# Variants of a minibinder against LptA

The target was the lipopolysaccharide export system protein LptA from Photobacterium.

Target sequence: MKLKLFAAGCMLLLSSSTWAEKTDTQLPIQLEATTQDVDVINNVTTLTGNVDITQGGVQIKADKAVIKLDTKTKALKSVEVYGKPAYFHRVMEDGKVVDGESLYGIYTPTKNMMVLKDKAKITQNGSTIQAAEISYNLASEVMKAKGSKSRQVNTVLLPEKFQ

Starting binder sequence: GIVYDEETGDFTLRITDVEVRDGIARVEIEFRKRGGPERTMRINADLEEVSPNELLPIIEDNLAINGIPVELRVAQ

Backbone model:
Amino acid sequence: MKLKLFAAGCMLLLSSSTWAEKTDTQLPIQLEATTQDVDVINNVTTLTGNVDITQGGVQIKADKAVIKLDTKTKALKSVEVYGKPAYFHRVMEDGKVVDGESLYGIYTPTKNMMVLKDKAKITQNGSTIQAAEISYNLASEVMKAKGSKSRQVNTVLLPEKFQ
Amino acid sequence: GIVYDEETGDFTLRITDVEVRDGIARVEIEFRKRGGPERTMRINADLEEVSPNELLPIIEDNLAINGIPVELRVAQ
Repeated sequence: MKLKLFAAGCMLLLSSSTWAEKTDTQLPIQLEATTQDVDVINNVTTLTGNVDITQGGVQIKADKAVIKLDTKTKALKSVEVYGKPAYFHRVMEDGKVVDGESLYGIYTPTKNMMVLKDKAKITQNGSTIQAAEISYNLASEVMKAKGSKSRQVNTVLLPEKFQ
Repeated sequence: GIVYDEETGDFTLRITDVEVRDGIARVEIEFRKRGGPERTMRINADLEEVSPNELLPIIEDNLAINGIPVELRVAQ
């Protein structure tokens, strides 16, 4: 019976967590819809019916979306969304959740912006703001609210962890 | 039009229409992921701006974003 020598290998595994990246807007997108119309001439994609768009921790649900891509990089340039209402949902790495809704929205990941227009509502930490328009910066987490022409409201919500 | 049909355990994909008129290509694709609903993709391209060899990767990329990874080839 032959004796086997086993070599003890010491492997130093340097694990660095790269999960500290907090830039949802740079992650790959996933699209779902009943119908997708791809206009290669103008670099516009129109999604119709049960629209579900995800990018990292960002999720958008709507009845219709109009997507513009950068012609070279294929990066997501803008998404206009329509619904009754359309929904915006963000889960951040620290577990914070932002929920939004409006009849019309514009997601501009290259500018880190989500703008909710027409009956806009955002909920965070049990607190709710409603306005004719709400803008939300995904990087700074700053929210700004505007009223309609018949009623003007300007509100800025700052995250408590503004450090 | 040309009909192309592919079925795997993970998805179905059918090219239901291919039309070229006045230099404009129009492609219609029906697809479904396993357990999911039937979905439709329509592609419009100007063949003076996008050659046929460039169009196939564009279609593949749009299918991949929808969770349908395929490699397309021109049928003979």

All the structures and binding outcomes described here were computed, and none has been measured.

Step 1. The M41S/I65H double substitution reduced predicted affinity relative to the starting design, which remained the reference. In the binder's fourth strand, M41 had only grazed target Q36 and V38, and serine did the same. In the binder's helix, H65 kept the isoleucine's backbone hydrogen bond and packing with target L31, while trading contact with target Q30 for I29. Binder R39 even gained a salt bridge to target E32. These contacts did not explain the loss, although both mutations replaced a hydrophobic side chain with a more polar one.

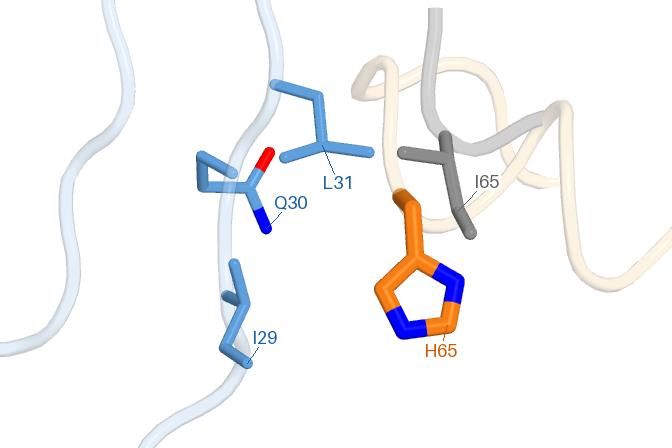
I65H is shown with the old side chain in gray, the new one in orange, and target I29, Q30 and L31 in blue. The close-ups each come from a single predicted structure, whose polar contacts are dashed; the discussion ignores those that don't recur across predictions.

Step 2. The I43R/N66Y variant was predicted to bind far worse and was dropped. In the reference, I43 on the fourth strand lay against target V38, and N66 on the helix formed a hydrogen bond to target Q36. The variant could not be placed reliably on the target, so there were no new contacts to inspect. A charged arginine beside a valine, or a large ring in place of a small amide, could each plausibly have disrupted the fit.

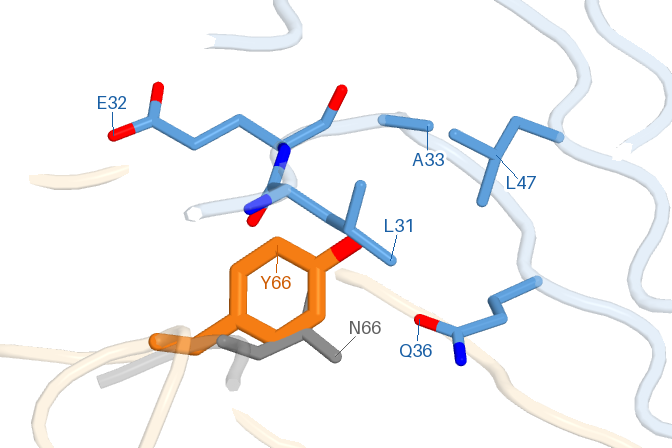
N66Y is shown with the variant laid onto the earlier pose, near target L31, E32, A33, Q36 and L47.

Step 3. Judged against the reference, I43V/N44L conferred much better predicted binding. V43, one carbon smaller than isoleucine, still rested on target V38. L44 preserved the backbone hydrogen bonds to target V38 and V40 that helped pair the binder's fourth strand with the target, and it added packing against target D39 and I41. Leucine offers a nonpolar surface that suits a neighbouring isoleucine better than an amide does, so this was a likely source of the gain, though neither mutation was tested alone. The double mutant became the reference.

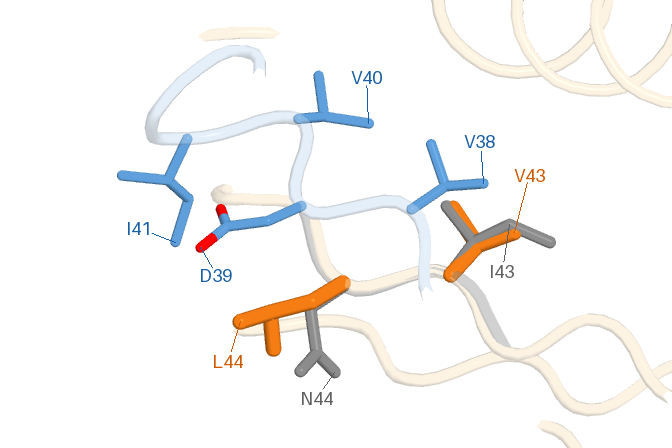
N44L and I43V are shown beside target V38, D39, V40 and I41, with the old binder laid onto the new pose.

Step 4. Taken on its own, G67V appeared to disfavor binding strongly in the model, and it was not kept. The glycine, in the loop after the binder's helix, had made no lasting contact with the target. Valine formed a backbone hydrogen bond with target I29 and touched target A75 and L76, while binder L72 reached target Q26. However, the binder shifted, and its N62 and N66 lost their side-chain hydrogen bonds to target Q36, with N62 making a backbone-mediated one instead. Glycine allows backbone angles that valine resists, so strain in the loop may have outweighed the added contacts.

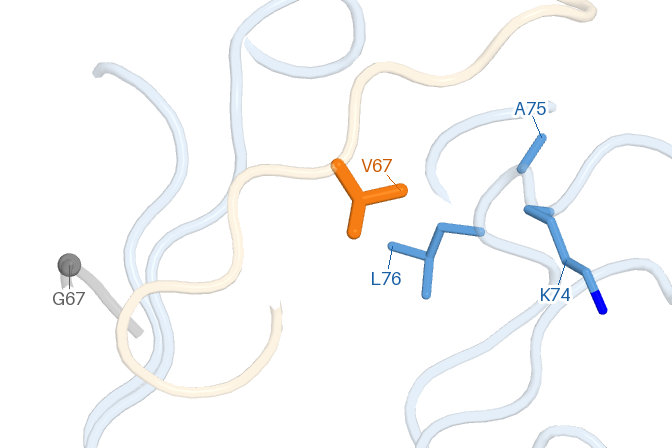
G67V is shown near target K74, A75 and L76, with the old binder laid onto the new pose.

Step 5. L56M seemed not to matter for predicted binding, and the reference stood. Neither leucine nor methionine at this helix position engaged the target consistently. The modelled pose moved, but exchanging one hydrophobic side chain for another of similar size, outside the contact surface, was apparently easy to accommodate.

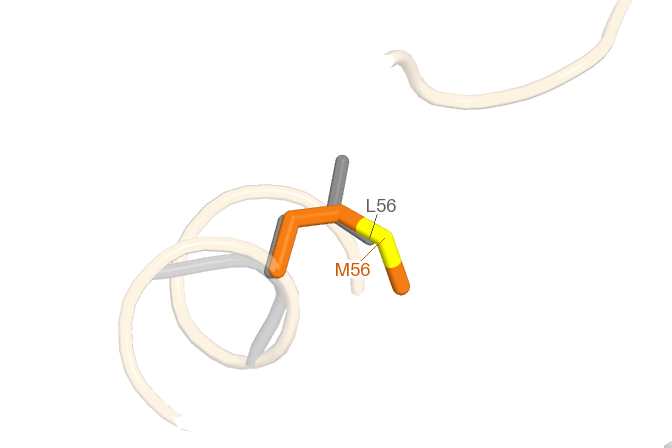
L56M is shown with the old binder laid onto the new pose and no target residue close enough to draw.

Step 6. With T40I in the binder, the complex was expected to form about as readily as before, so threonine stayed. This fourth-strand residue bonded to target T34 and Q36 through its backbone, which isoleucine could do equally well. Both side chains are beta-branched and sit comfortably in a strand. The pose shifted and binder V43 lost its contact with target V38, at no evident cost.

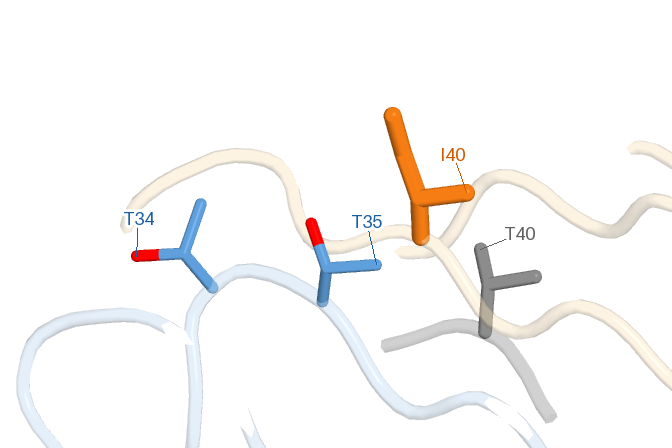
T40I is shown beside target T34 and T35.

Step 7. The L56K/N66K substitutions sharply reduced predicted affinity and were discarded. Binder position 56 still had no regular partner on the target, and K66 gave up the asparagine's hydrogen bond to target Q36 without replacing it. In the shifted pose, binder I65 lost both its backbone bond and its packing with target L31, and binder V43 left target V38, although binder I24 came to rest on target I41. The long, charged lysines may have unsettled the way the helix met the target, but their separate effects could not be resolved.

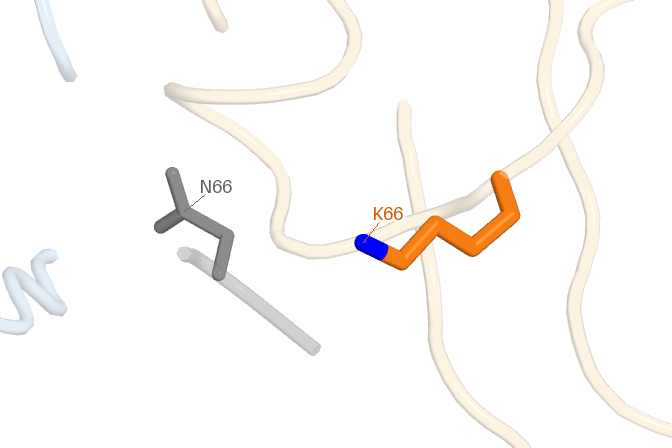
N66K is shown with the old binder laid onto the new pose and no target residue within drawing range.

Step 8. The Y4W/I65H variant brought neither gain nor loss in predicted binding, leaving the reference unchanged. Position 4, in the binder's first strand, made no steady contact with either aromatic side chain. H65 retained the backbone bond and packing with target L31 and added a hydrogen bond to the backbone of target I29. Since histidine was tolerated here, M41S became the likelier cause of the loss in step 1, with the caveat that both the background and the accompanying mutation differed.

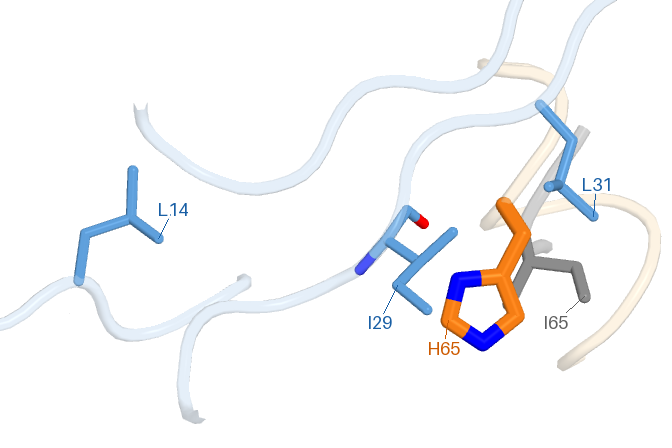
I65H is shown with target L14, I29 and L31.

Step 9. Compared with the reference, Y4V conferred no real change in computed binding and was not adopted. The pose shifted, but valine, like tyrosine, formed no persistent contact with the target. Together with the tryptophan in step 8, this suggested that the interface was largely indifferent to side-chain size at binder position 4.

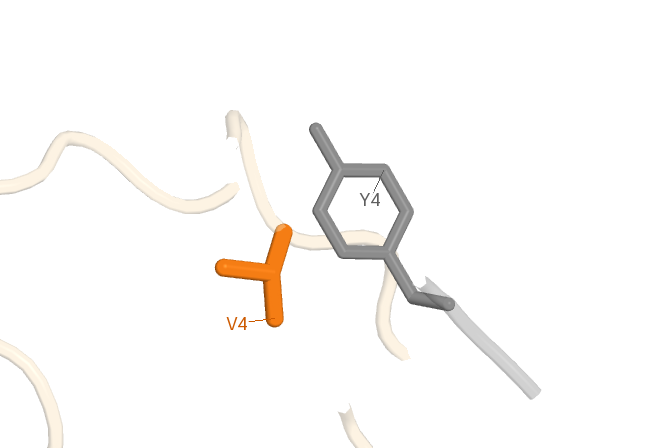
Y4V is shown with the old binder laid onto the new pose and no target residue near enough to appear.

Step 10. Taken as a pair, D61P/A75S appeared to disfavor binding in the prediction and was set aside. Neither D61 in the binder's helix nor A75 in its terminal loop had been in steady contact with the target, and the same held for their replacements. The contacts therefore offered no explanation. Proline lacks the amide hydrogen used in helical bonding, so it may have distorted the helix next to binder N62, which did meet the target.

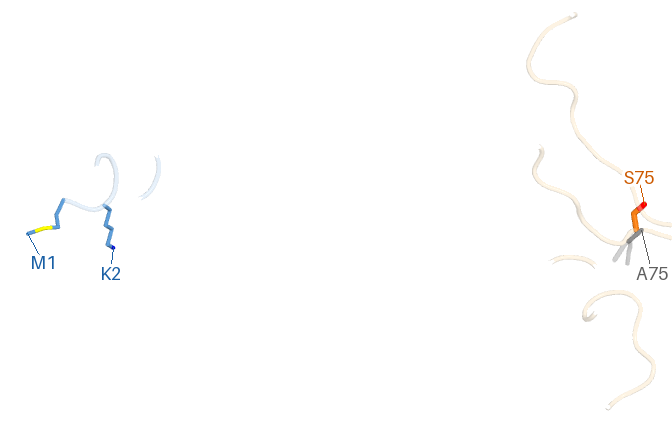
A75S is shown with target M1 and K2.

Step 11. T40S seemed to make no difference to predicted binding, and threonine was again retained. Serine kept the backbone hydrogen bonds to target T34 and Q36 and added a hydrogen bond to target T35. Such a bond often earns little, because both partners could otherwise bond to water. As in step 6, the useful part of binder residue 40 appeared to be its backbone.

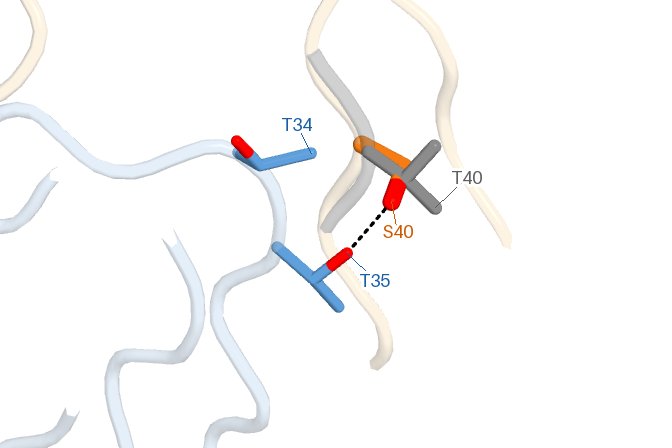
T40S is shown beside target T34 and T35.

Step 12. When the binder carried P69N/E71F, its complex was predicted to form as readily as that of the reference, which stayed in place. Both positions lay in the loop beyond the helix, and neither held a stable contact with the target before or after mutation. Replacing a charge with an aromatic ring presumably gained nothing because the ring found no target surface to settle on.

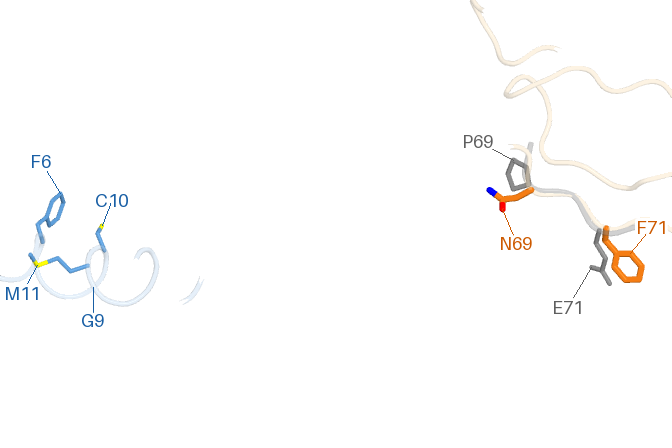
P69N and E71F are shown with target F6, G9, C10 and M11.

Step 13. The N66T substitution was neutral with respect to predicted affinity and was not carried forward. Threonine only brushed target L31 and Q36, and the hydrogen bonds from binder N66 and N62 to target Q36 both disappeared, as did the contact between binder V43 and target V38. Those hydrogen bonds thus seemed dispensable, and their loss alone was unlikely to explain steps 2, 4 or 7. If position 66 contributed in steps 2 and 7, the bulk of tyrosine and the length or charge of lysine were more plausible reasons.

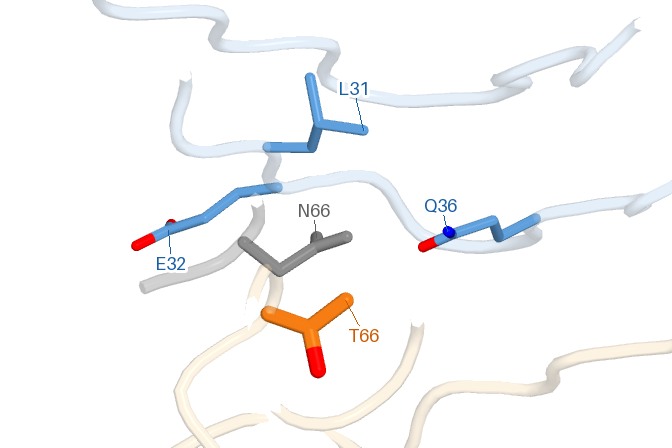
N66T is shown with target L31, E32 and Q36.

Step 14. The R73P variant was predicted to bind better and was kept as the new reference. Neither arginine nor proline at this binder loop position made sustained contact with the target, so the interface did not account for the improvement. Proline restricts the backbone and may have steadied the binder's C-terminal stretch in a favorable shape, but that remained a conjecture.

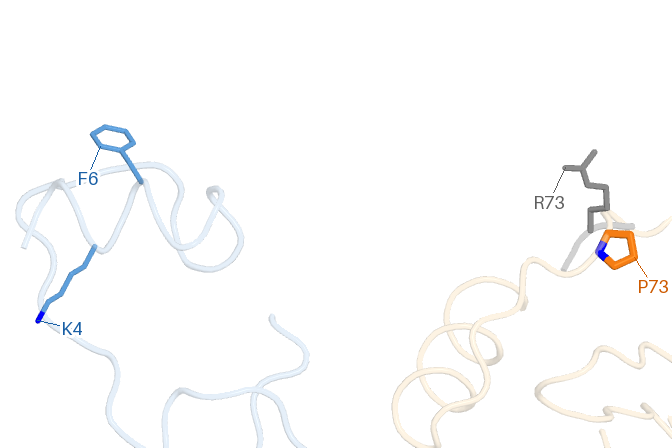
R73P is shown with target K4 and F6.

Step 15. Judged against this reference, I24R/A45D conferred greatly diminished predicted binding and was rejected. Binder A45, on the fourth strand, had sat against target V40, while I24 on the third strand lay just within reach of target I41. No trustworthy pose emerged for the variant. Both mutations brought charge toward a hydrophobic patch, where the cost of shedding water would probably go unpaid. Either might also have disturbed the binder's own fold.

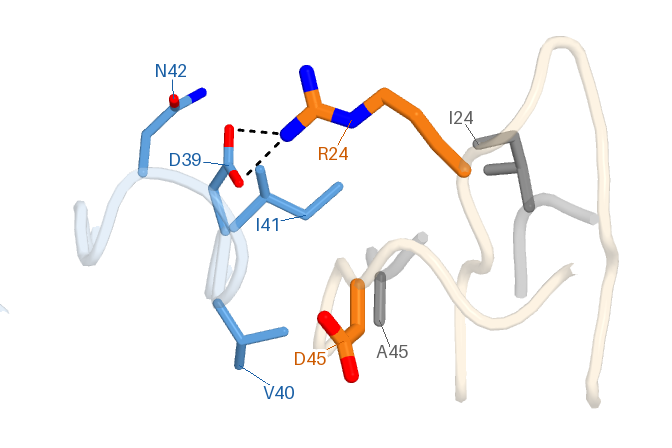
A45D and I24R are shown with target D39, V40, I41 and N42.

Step 16. Taken together, I65L/I68V appeared to favor binding in the model, and this variant became the reference. L65 kept the backbone hydrogen bond to target L31 and the packing against target I29 and L31, but dropped the isoleucine's contact with target Q30. Binder loop residue 68 had no consistent target contact in either form. Leucine generally suits a helix better than isoleucine and may have fitted the two hydrophobic target residues more comfortably, although an indirect contribution from V68 could not be excluded.

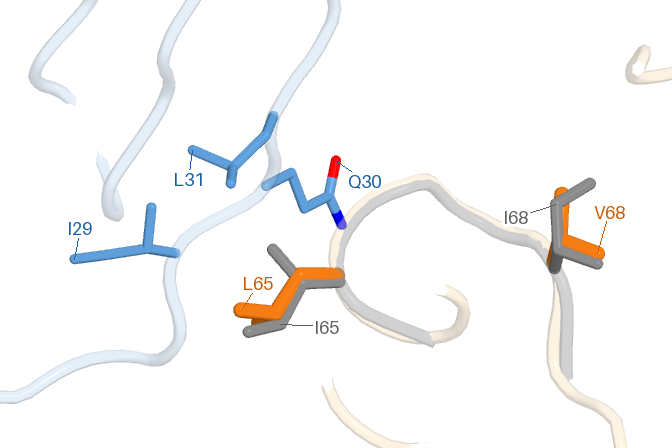
I65L and I68V are shown with target I29, Q30 and L31.

Step 17. V43F/N62V seemed to hurt predicted binding, so the reference was retained. F43 still lay against target V38, but binder M41 lost its own contact with that residue. On the helix, N62 had bonded to target Q36 and packed against target V38, whereas valine scarcely reached either. Because the hydrogen bond had been expendable in step 13, poorer packing around target V38 was the more attractive explanation, whether from crowding by the ring, the shorter reach of valine, or both.

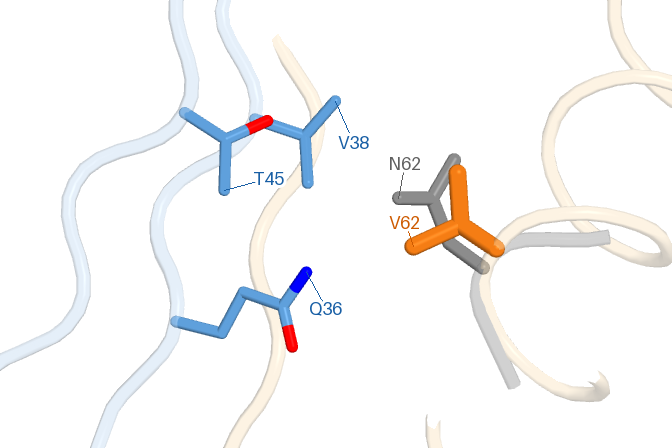
N62V is shown with target Q36, V38 and T45.

Step 18. With M41L in the binder, the complex was expected to form less readily, and methionine was kept. In this reference, M41 packed against both target Q36 and V38. Leucine held only the Q36 contact, and the pose shifted. Since leucine is also hydrophobic, this single mutation pointed to shape: the longer, unbranched methionine could probably reach where a branched side chain could not. That reading also fitted the suspicion about M41S in step 1.

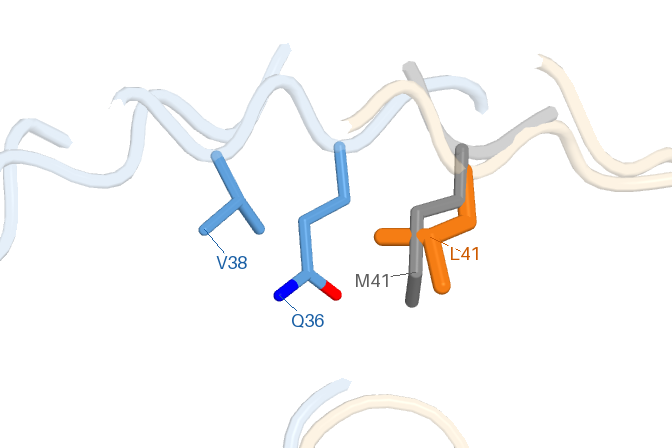
M41L is shown beside target Q36 and V38.

Step 19. The T40L/M41Y substitutions greatly reduced predicted affinity and were not retained. L40 maintained the backbone bonds to target T34 and Q36 and added packing against target T35, while Y41 still touched target Q36 and V38. The pose nevertheless moved, and binder V43 came away from target V38, though similar changes had been harmless in step 6. The contacts thus explained little. Given the earlier tolerance at position 40, the rigid, bulky tyrosine was the stronger suspect, but it was not tested alone.

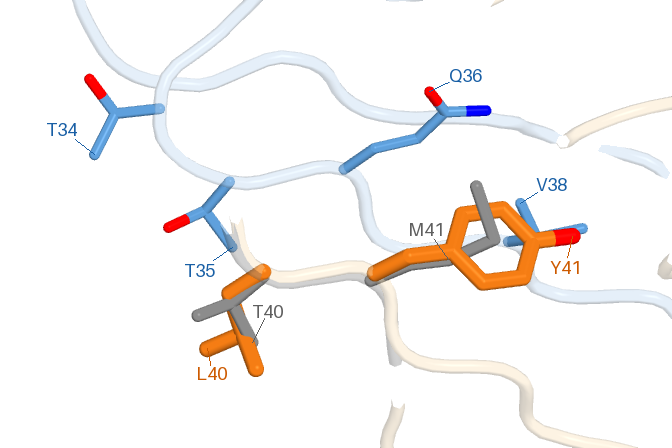
T40L and M41Y are shown with target T34, T35, Q36 and V38.

The best design overall was the reference established in step 16. It carried I43V/N44L/I65L/I68V/R73P, had a confidently modelled interface, and was predicted to bind far better than the starting design.

Final binder sequence: GIVYDEETGDFTLRITDVEVRDGIARVEIEFRKRGGPERTMRVLADLEEVSPNELLPIIEDNLALNGVPVELPVAQ

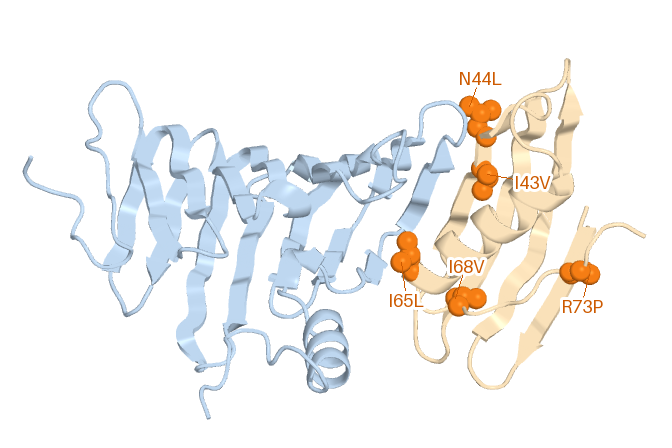
The whole final complex is shown with the target in pale blue, the binder in pale orange, and the side chains that differ from the start as orange spheres.

Against this target, the predictions favored a binder that paired its fourth strand with the target's backbone from T34 to V40, using binder positions 40, 42 and 44. Position 40 accepted threonine, isoleucine or serine. Leucine at 44, which also covered target D39 and I41, was part of the largest gain. In the final model, binder R39 bonded to the backbone of target L31 and A33, binder R42 and K33 formed salt bridges with target D37 and E32 respectively, and binder D46 and I58 lay against target I41 and V40. None of these five binder residues was varied, so their importance went untested.

Around that pairing, the predictions favored hydrophobic side chains of modest size: flexible methionine at 41 and valine at 43 against target V38, alanine at 45 against target V40, and leucine at 65 against target I29 and L31, although histidine was tolerated there. Compact polar residues suited the helix near target Q36, with asparagine at 62 and asparagine or threonine at 66. Away from the contacts, proline at 73 helped, and valine at 68 accompanied a gain. The predictions disfavored replacing binder M41 or G67, as well as variants that brought charge to positions 24, 43, 45 or 66, aromatic rings to 41, 43 or 66, or proline into the helix, though the evidence on charges, rings and the helix proline came entirely from paired mutations.